Refining an antibody against an archaeal DUF1858 protein

Our target is a DUF1858 domain-containing protein from a Candidatus Bathyarchaeota archaeon. The site combines helices and loops, with aromatic and other hydrophobic side chains lying among charged ones.

Here is the target sequence: MSKEKITENTTLEEILKHPETSSVLVKHGIYCPTCPYARFEMAMLKISDVARSYGANLDVLLKELNEAVEKGQ

And here is the antibody Fv we start from: VH: EVQLVQSGAEVKKPGASVKVSCKASGFSSKDRYTHWVRQRPGQGLEWIGWIDSSDGETMFDPKFQGKARITVDASISTAYLELSRLRSDDTAVYYCSRDSFLYWGQGTLVTVSS VL: AVVMTQTPLSLPVTLGQPASISCKSSQSLLHGRPPPHINWFQQRPGQSPKRLIYLLSILDSGVPDRFSGSGSGTDFTLKISRVEAEDLGVYYCWQSFNDPPTFGQGTKLEIK

Computed backbone of the complex, before any changes:
């Protein structure tokens, strides 16, 4: 079993380094790359906090983000 | 233990410059932004700007452009705020802050008087 | 620049009673969606500011649950359900959606 690349503690900045994640975020109501967060916030904001604030299901979001990263290789 | 320690109070004459230091300890390498905030006597907080320690890039509120300069010495984990051509209305407490304002320095009083 | 307008500027309170502080932005911070990049700061007399709330409504670690943040569009609110003596000081809202990021002018919470 391989390690997940993206976890609940992964920052929004790290996630957005994978261009394939933007459509997954939008599907969950998180509109990036036009995210309303400043650069210094994105560097420190965890996806778990972002998901909570947008009302997204964290487990489903993490699964889909990791699937997108895997396929976009 | 996370800590931000600023240099001591400064008294300056109009027209002089001042350089305030902010030494960081205990921070994650991912936390690379240091902010500077001004608070004039009896007044509110004013954001000055930030520096990204990874590449030295800065951003400022336009009202501080040309007045403030922010630098970092990564080898000693220290950020600096330099204010030039000081006037009496530059008298204030200056704070550094990191981790999106979760951690704050103790503040440095800069007094500008003739 | 986005102007953050707090009301009231001075809020006299009776200990044990609720308090509410309004923060209004000069333009929408959210493009009509619920996002939370309003922070609230507390500054007790003689101290550095302390972040209480980030992402609109998430309390920082160690902040009592009598504090809450809410709002949308241009209208944001910090509430204290039951004011205690340690809550006295100045409260600032903050937006970082538009550059430059900006503070509100502050609301002083003081004994009636």
């Amino acid at each position: 079993m391989s390690k997940e690349k993206i976890t609940e503690n992964t920052t929004l900045e790290e996630i957005l380094k994978h261009p394939e994640t933007s459509s997954v975020l939008v599907k969950h109501g998180i509109y990036c790359p036009t995210c309303p967060y400043a650069r210094f916030e994105m560097a420190m904001l965890k996806i778990s906090d972002v998901a909570r604030s947008y009302g997204a299901n964290l487990d489903v979001l993490l699964k889909e983000l990791n699937e997108a990263v895997e396929k976009g290789q | 233990e996370v800590q931000l320690v600023q240099s001591g109070a400064e008294v300056k004459k109009p027209g002089a410059s001042v350089k305030v230091s902010c030494k960081a300890s205990g921070f994650s390498s991912k936390d690379r932004y240091t902010h500077w905030v001004r608070q004039r006597p009896g007044q509110g907080l004013e954001w000055i700007g930030w520096i990204d320690s990874s590449d030295g890039e800065t951003m400022f509120d336009p009202k501080f452009q040309g007045k403030a300069r922010i630098t970092v010495d990564a080898s000693i984990s220290t950020a600096y705020l330099e204010l030039s051509r000081l006037r009496s209305d530059d008298t204030a407490v200056y704070y550094c802050s990191r981790d999106s304002f979760l951690y704050w320095g103790q503040g440095t009083l800069v007094t500008v008087s003739s | 620049a986005v102007v953050m307008t707090q009301t009231p500027l001075s809020l006299p309170v009776t200990l044990g009673q609720p308090a509410s502080i309004s923060c209004k932005s000069s333009q929408s911070l959210l493009h009509g969606r619920p996002p939370p990049h309003i922070n609230w700061f507390q500054q007790r007399p003689g101290q550095s500011p302390k972040r209480l709330i980030y992402l609109l409504s998430i309390l920082d670690s160690g902040v009592p649950d009598r504090f809450s943040g809410s709002g949308s569009g241009t209208d944001f609110t910090l509430k204290i359900s039951r004011v205690e003596a340690e809550d006295l000081g100045v409260y600032y809202c903050w937006q970082s959606f538009n550059d430059p990021p900006t503070f509100g002018q502050g609301t002083k919470l003081e004994i009636k």

Numbering runs sequentially along each chain. Antibody residues are always labelled heavy or light, and all others belong to the target. Every structure and binding outcome here is computed, with no experiment behind it.

In the starting model, the heavy chain gathers aromatic rings around target R39 and F40 and forms salt bridges with E13, E14 and R39. The light chain reaches target P36, Y37, E41 and D49. This design is our first lead, and each candidate is built on the current lead and compared with it.

We begin with heavy Y33D and light P34E. Predicted affinity decreases sharply. Heavy Y33, in CDR-H1, lies against target R39, F40 and A43 and hydrogen bonds to R39, while light P34 only grazes target Y54. The candidate cannot be placed reliably, but a small acid is plausibly a poor substitute for that ring.

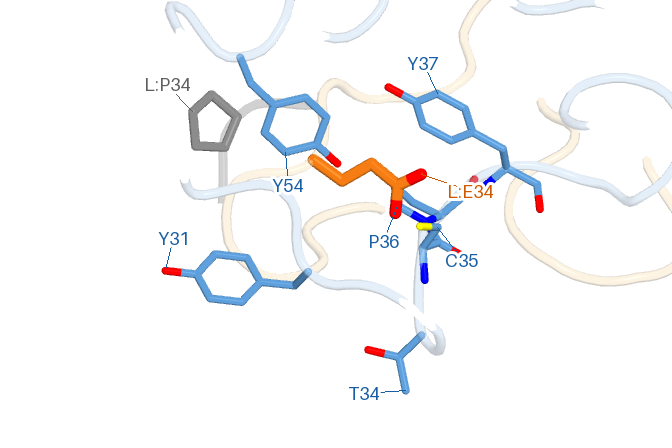
Light P34E is laid onto the earlier pose near target Y31, P36 and Y54, with the old side chain gray, the new one orange and target residues blue. These views use one predicted model apiece and draw its polar contacts as dashes; the text follows the consensus of the predictions, so the two can differ.

Next we pair heavy Y33F with light S96G, and predicted affinity decreases. Phenylalanine keeps the ring's packing but lacks the hydroxyl that bonds to target R39. Glycine trades the serine's hydrogen bond to target E41 for a backbone bond with A38, and heavy S100 loses its bond to the F40 backbone. These polar losses may add up. We keep the starting design.

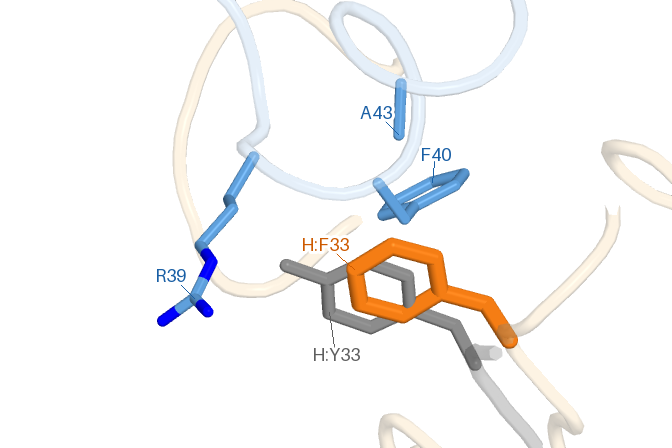
Heavy Y33F is shown with target R39, F40 and A43.

With heavy Y33F, heavy D99N and heavy S100N, predicted affinity increases. In CDR-H3, heavy N100 rests against target F40, E41 and M44, where serine offered a hydrogen bond to the F40 backbone. Heavy N99 still just brushes M44 but sheds a negative charge, and heavy W47 and heavy M59 pick up target Y37. Since heavy Y33F also appears in the previous candidate, the CDR-H3 pair is a plausible source of the gain. This becomes the current lead.

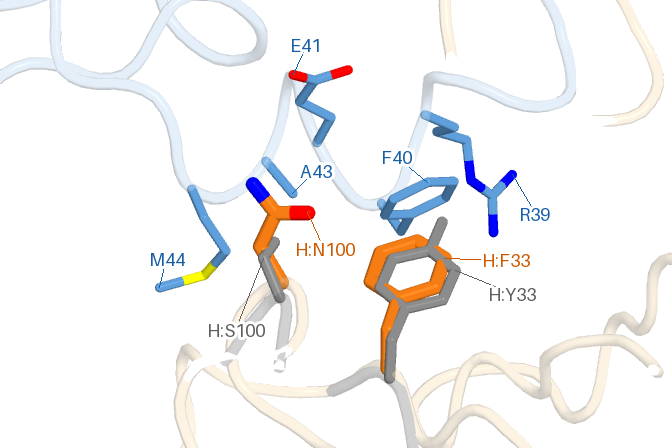
Heavy Y33F and heavy S100N appear beside target R39, F40, E41, A43 and M44.

Now take heavy F101Y, light I58F and light P100T. Predicted affinity is essentially unchanged. The larger light F58, in CDR-L2, adds target S53 to its contacts with D49 and R52. But as the antibody shifts, heavy Y101 eases away from target F40, and light T100 loses the proline's contact with Y37. Gains and losses may cancel, and the current lead stays.

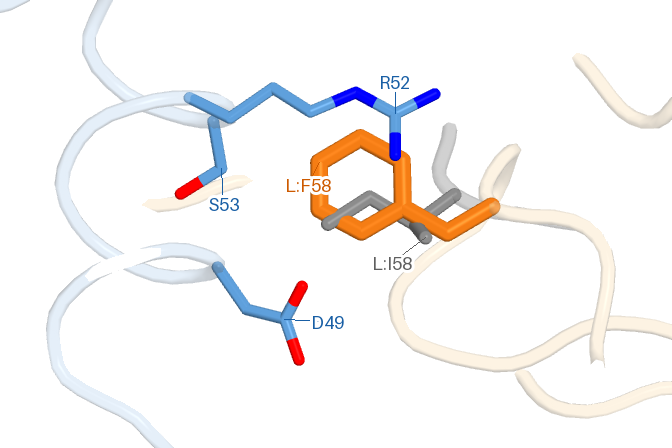
Light I58F is drawn with target D49, R52 and S53.

The next candidate carries heavy D31P, light S96H, light N98S and light P101V, and predicted affinity falls steeply. In CDR-L3, light H96 leans on target F40 in place of the serine's hydrogen bond to E41. Light S98 gains P36, but light V101 leaves Y37 and heavy P31 has no stable contact. The antibody moves, breaking the salt bridge from heavy R32 to E13. Both replacements of light S96 lose the E41 bond, which suggests it is worth keeping.

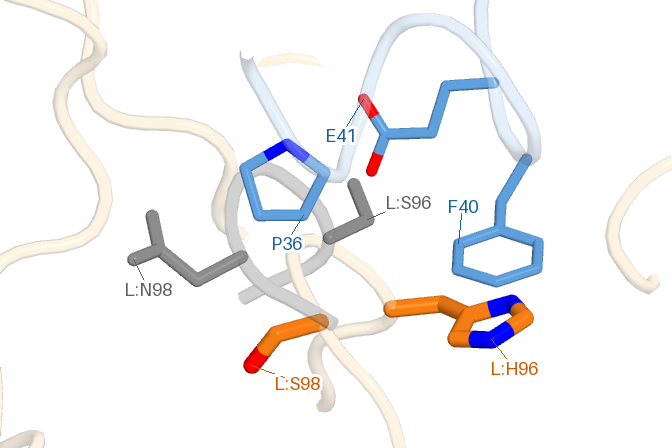
Light S96H and light N98S are shown near target P36, F40 and E41.

Combining heavy R32K, heavy M59L, light P34Y and light Y54N decreases predicted affinity. In a shifted pose, light Y34 spreads across target Y31, C32, C35, P36 and Y54, far beyond the proline's reach. However, the lysine fails to keep arginine's salt bridge to E13, and the leucine loses methionine's packing on P36 and Y37. In the framework, light N54 gives up the tyrosine's hydrogen bond to D49. The new surface apparently cannot repay these losses.

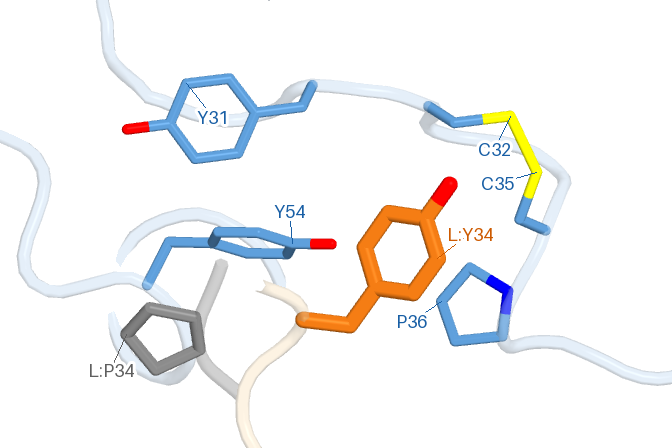
Light P34Y appears with target Y31, C32, C35, P36 and Y54.

We turn to light I38L, light S57F, light N98D and light P100L. Predicted affinity increases. Light F57, in CDR-L2, settles against target S53, which serine scarcely reached. Light D98 makes only glancing contacts, light L100 releases target Y37, and light position 38 has no stable contact before or after. The pose adjusts so that heavy K30 forms a salt bridge with E14 and heavy N99 meets M44. The benefit may come from this overall reseating, and all four changes carry forward.

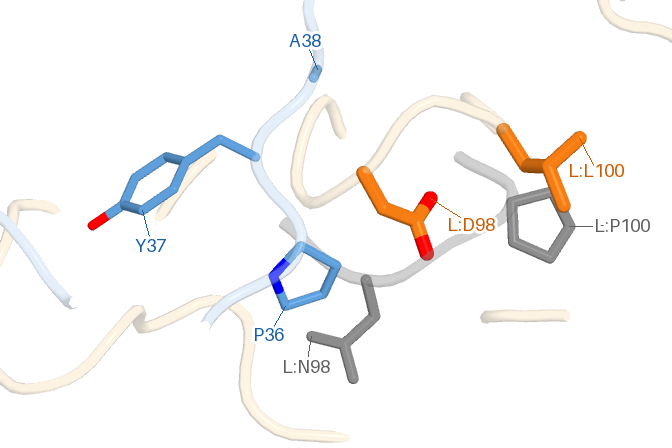
Light N98D and light P100L are drawn near target P36, Y37 and A38.

Adding heavy F101L and light L30E increases predicted affinity. Neither new side chain holds a contact with the target, and the leucine actually gives up the ring's packing on F40. Elsewhere, heavy N100 gains target M44, while light H37 meets E41 and hydrogen bonds to target Y54. The effect seems indirect, perhaps through how the loops settle. This candidate is now the current lead.

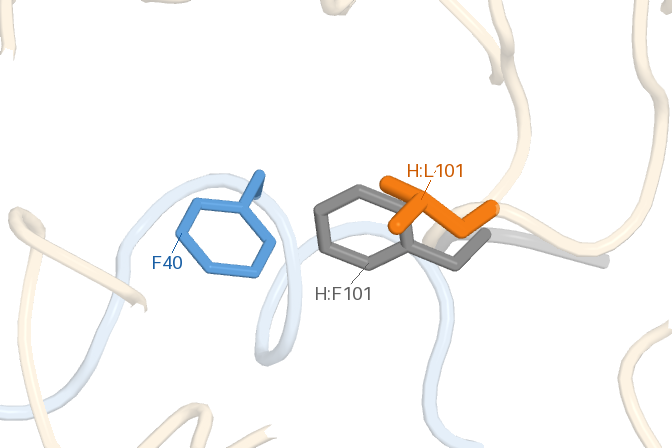
Heavy F101L is shown beside target F40.

Heavy N99W comes with light P35K, and the result is a large decrease in predicted affinity. Tryptophan contacts target M44 as asparagine did, and lysine contacts target S53 and Y54 as proline did, so the contacts don't explain the result. Extra bulk in CDR-H3 or lost stiffness in CDR-L1 are possibilities.

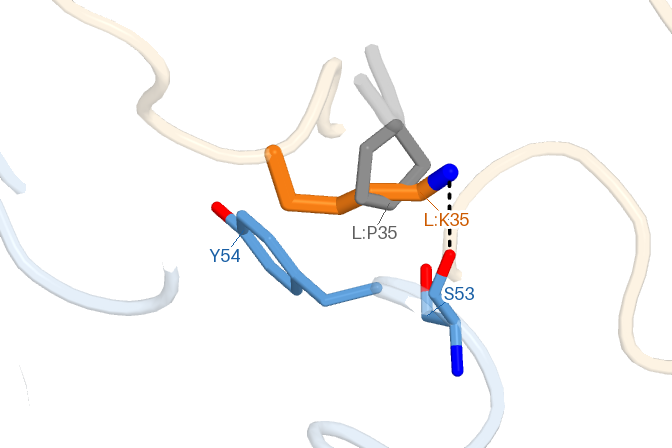
Light P35K appears with target S53 and Y54.

For light P34V with light F97L, predicted affinity drops markedly. Valine sits more fully against target Y54 than proline does, but in CDR-L3 the leucine only skims P36, where phenylalanine was well packed. Contacts from other residues to target Y37, E41 and M44 also disappear. Aromatic faces pair well with proline rings, so losing that pairing may contribute.

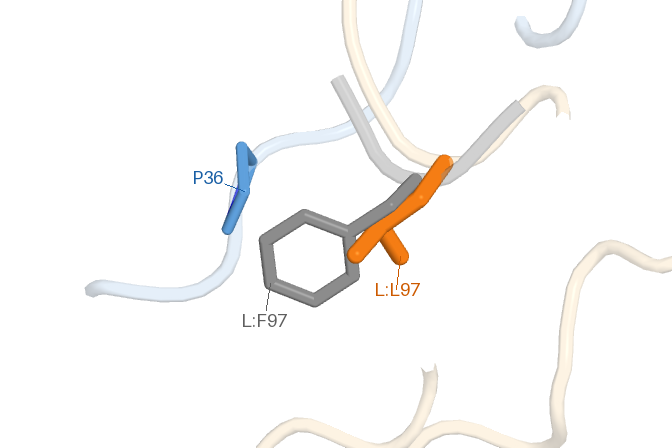
Light F97L is drawn next to target P36.

Consider heavy M59Q, light R33Q and light P34L. Predicted affinity decreases greatly. The leucine gains packing on target Y37 and Y54, but light Q33 loosens the arginine's contact with G29, and heavy Q59 loses a faint touch on R39. Light H37 also loses its hydrogen bond to target Y54, and light Y54 leaves L45. Disturbing CDR-L1 may cost more than the added packing returns.

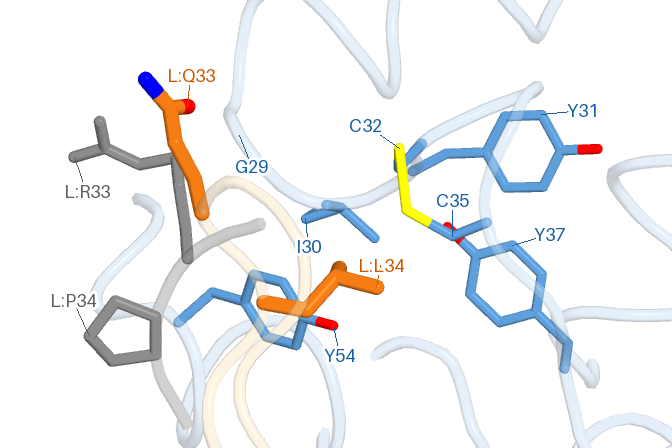
Light P34L and light R33Q are shown near target G29, Y37 and Y54, with the old binder laid onto the new pose.

When we make heavy D31Y and light H31F, predicted affinity falls a long way. The tyrosine keeps the aspartate's contact with target M44. Light H31 covers target C35, P36 and Y37, whereas phenylalanine misses P36, and packing by other residues on E14, E41 and Y37 is lost. Histidine's smaller, polar ring may fit this loop better, though we cannot separate the two changes.

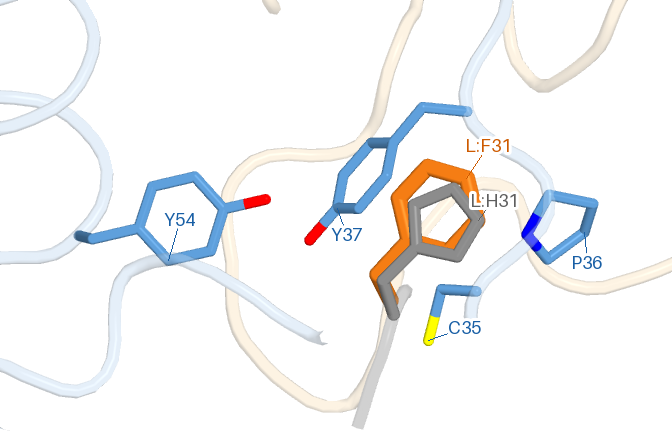
Light H31F appears among target C35, P36, Y37 and Y54.

Another candidate combines heavy F33V, light H31L and light Y54N. Predicted affinity decreases sharply. No dependable pose emerges, so we can only reason from what is removed: rings that rest on target R39, F40 and A43, on C35 through Y37, and on L45 and D49. The smaller replacements probably cannot cover those surfaces.

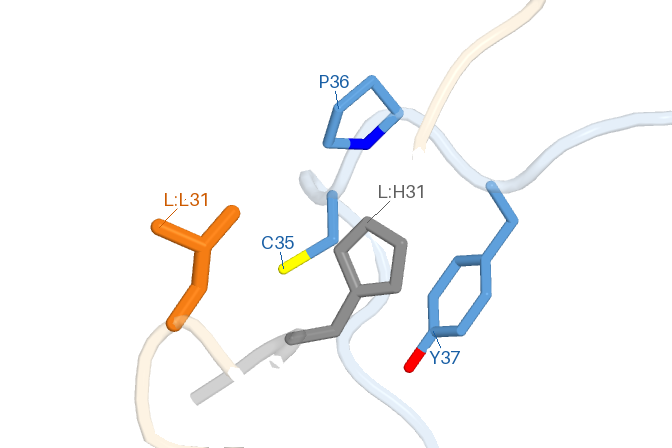
Light H31L is laid onto the earlier pose beside target C35, P36 and Y37.

Heavy R32W, heavy F33Y, heavy N100A and light I58F together bring a steep decrease in predicted affinity. The new contacts are too uncertain to describe. Still, tryptophan cannot form arginine's salt bridge with target E13, and alanine has less reach than asparagine toward F40, E41 and M44. Those are likelier causes than heavy Y33 or light F58, which earlier designs accommodate.

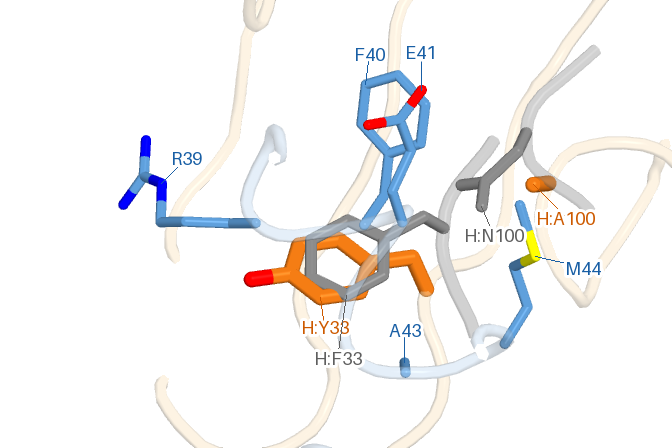
Heavy F33Y and heavy N100A are drawn with target R39, F40, E41, A43 and M44.

With heavy R32H, light F57H and light W94T, predicted affinity is much lower. Heavy H32 still reaches target E13 and also touches A43, but a hydrogen bond replaces the salt bridge. Light H57 loses the phenylalanine's contact with S53, and light T94 loses the tryptophan's contact with F40. Weakening both charge pairing and aromatic packing could account for the decrease.

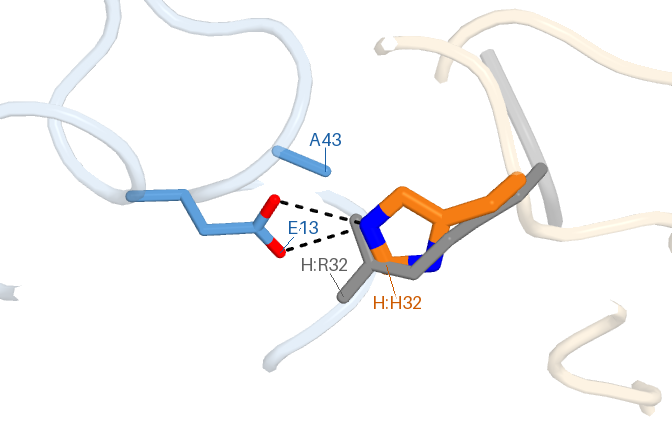
Heavy R32H is shown with target E13 and A43.

Now we try heavy R32N, light D98M and light D99I, and predicted affinity decreases substantially. In the current lead, heavy R32 pairs with target E13, light D98 rests on P36, and light D99 engages both the charge and the backbone of R39. The candidate has no trustworthy placement, but its neutral side chains cannot make those salt bridges, a likely part of the cost.

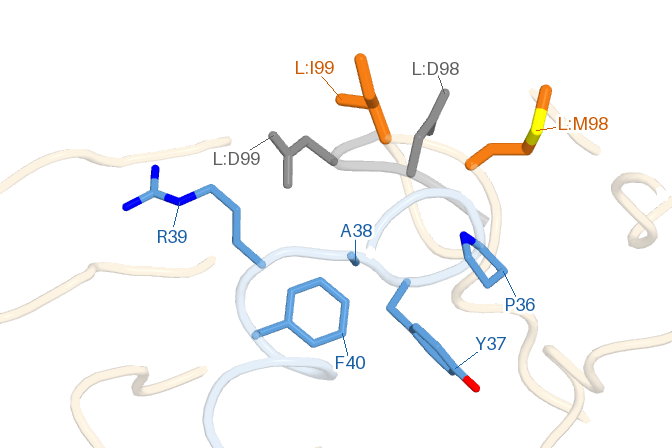
Light D99I and light D98M appear beside target P36, Y37, A38, R39 and F40.

Take heavy F33I, heavy H35D and heavy N100Y. Predicted affinity decreases by a wide margin. The tyrosine keeps the asparagine's partners, adds target L45 and hydrogen bonds to E41. Yet the isoleucine contacts A43 and M44 while leaving R39 and F40, and the aspartate loses histidine's packing on F40. Even new salt bridges to R39 from heavy D52 and heavy D55 seem unable to offset the missing rings.

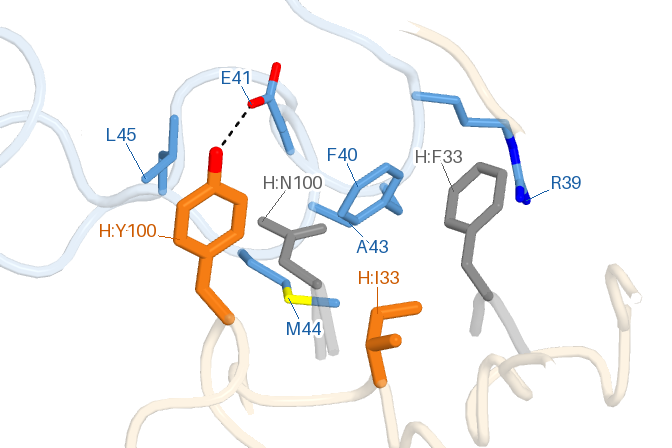
Heavy N100Y and heavy F33I are drawn with target R39, F40, E41, A43, M44 and L45.

The best design is therefore the lead that carries heavy Y33F, heavy D99N, heavy S100N and heavy F101L, along with light L30E, light I38L, light S57F, light N98D and light P100L. Its predicted affinity is far above that of the start, and its interface is modelled with confidence.

Here is its sequence: VH: EVQLVQSGAEVKKPGASVKVSCKASGFSSKDRFTHWVRQRPGQGLEWIGWIDSSDGETMFDPKFQGKARITVDASISTAYLELSRLRSDDTAVYYCSRNNLLYWGQGTLVTVSS VL: AVVMTQTPLSLPVTLGQPASISCKSSQSLEHGRPPPHLNWFQQRPGQSPKRLIYLLFILDSGVPDRFSGSGSGTDFTLKISRVEAEDLGVYYCWQSFDDLPTFGQGTKLEIK

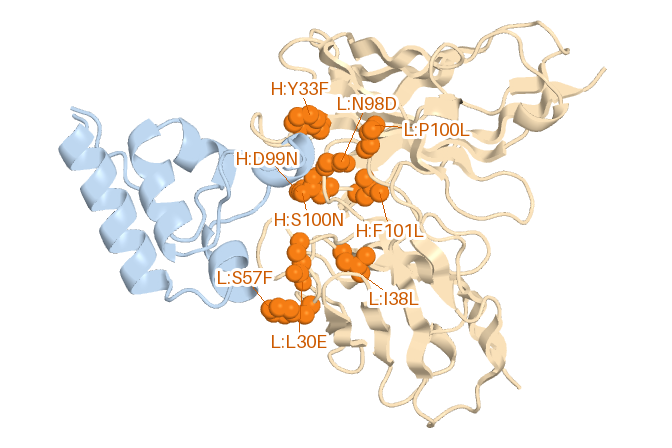
The whole final complex shows the target in pale blue and the antibody in pale orange, with side chains that differ from the start as orange spheres.

So what does this target want? Because the changes come in groups, our reading of any single position is an inference. The predictions favor a ring-lined pocket for target F40, built from heavy F33, heavy H35, heavy W50 and light W94. Beside it they favor modest polar side chains, with heavy N99 and heavy N100 against M44, and light S96 and light H37 hydrogen bonding to E41.

Around that center, they favor matched charges: heavy R32 with target E13, heavy K30 with E14, and heavy E57 and light D99 with R39. They also favor light-chain rings over the neighboring surface, with light H31 and light F97 on P36, light Y54 on L45 and D49, and light F57 on S53.

The predictions discourage trading these rings for smaller side chains, neutralizing the salt bridges, or putting bulky aromatics in place of the CDR-H3 asparagines. Every candidate that replaces heavy R32, even with lysine, has lower predicted affinity, as does every one that replaces light P34 or light P35. A larger side chain often touches more of this target, so judge it by what the rest of the interface keeps.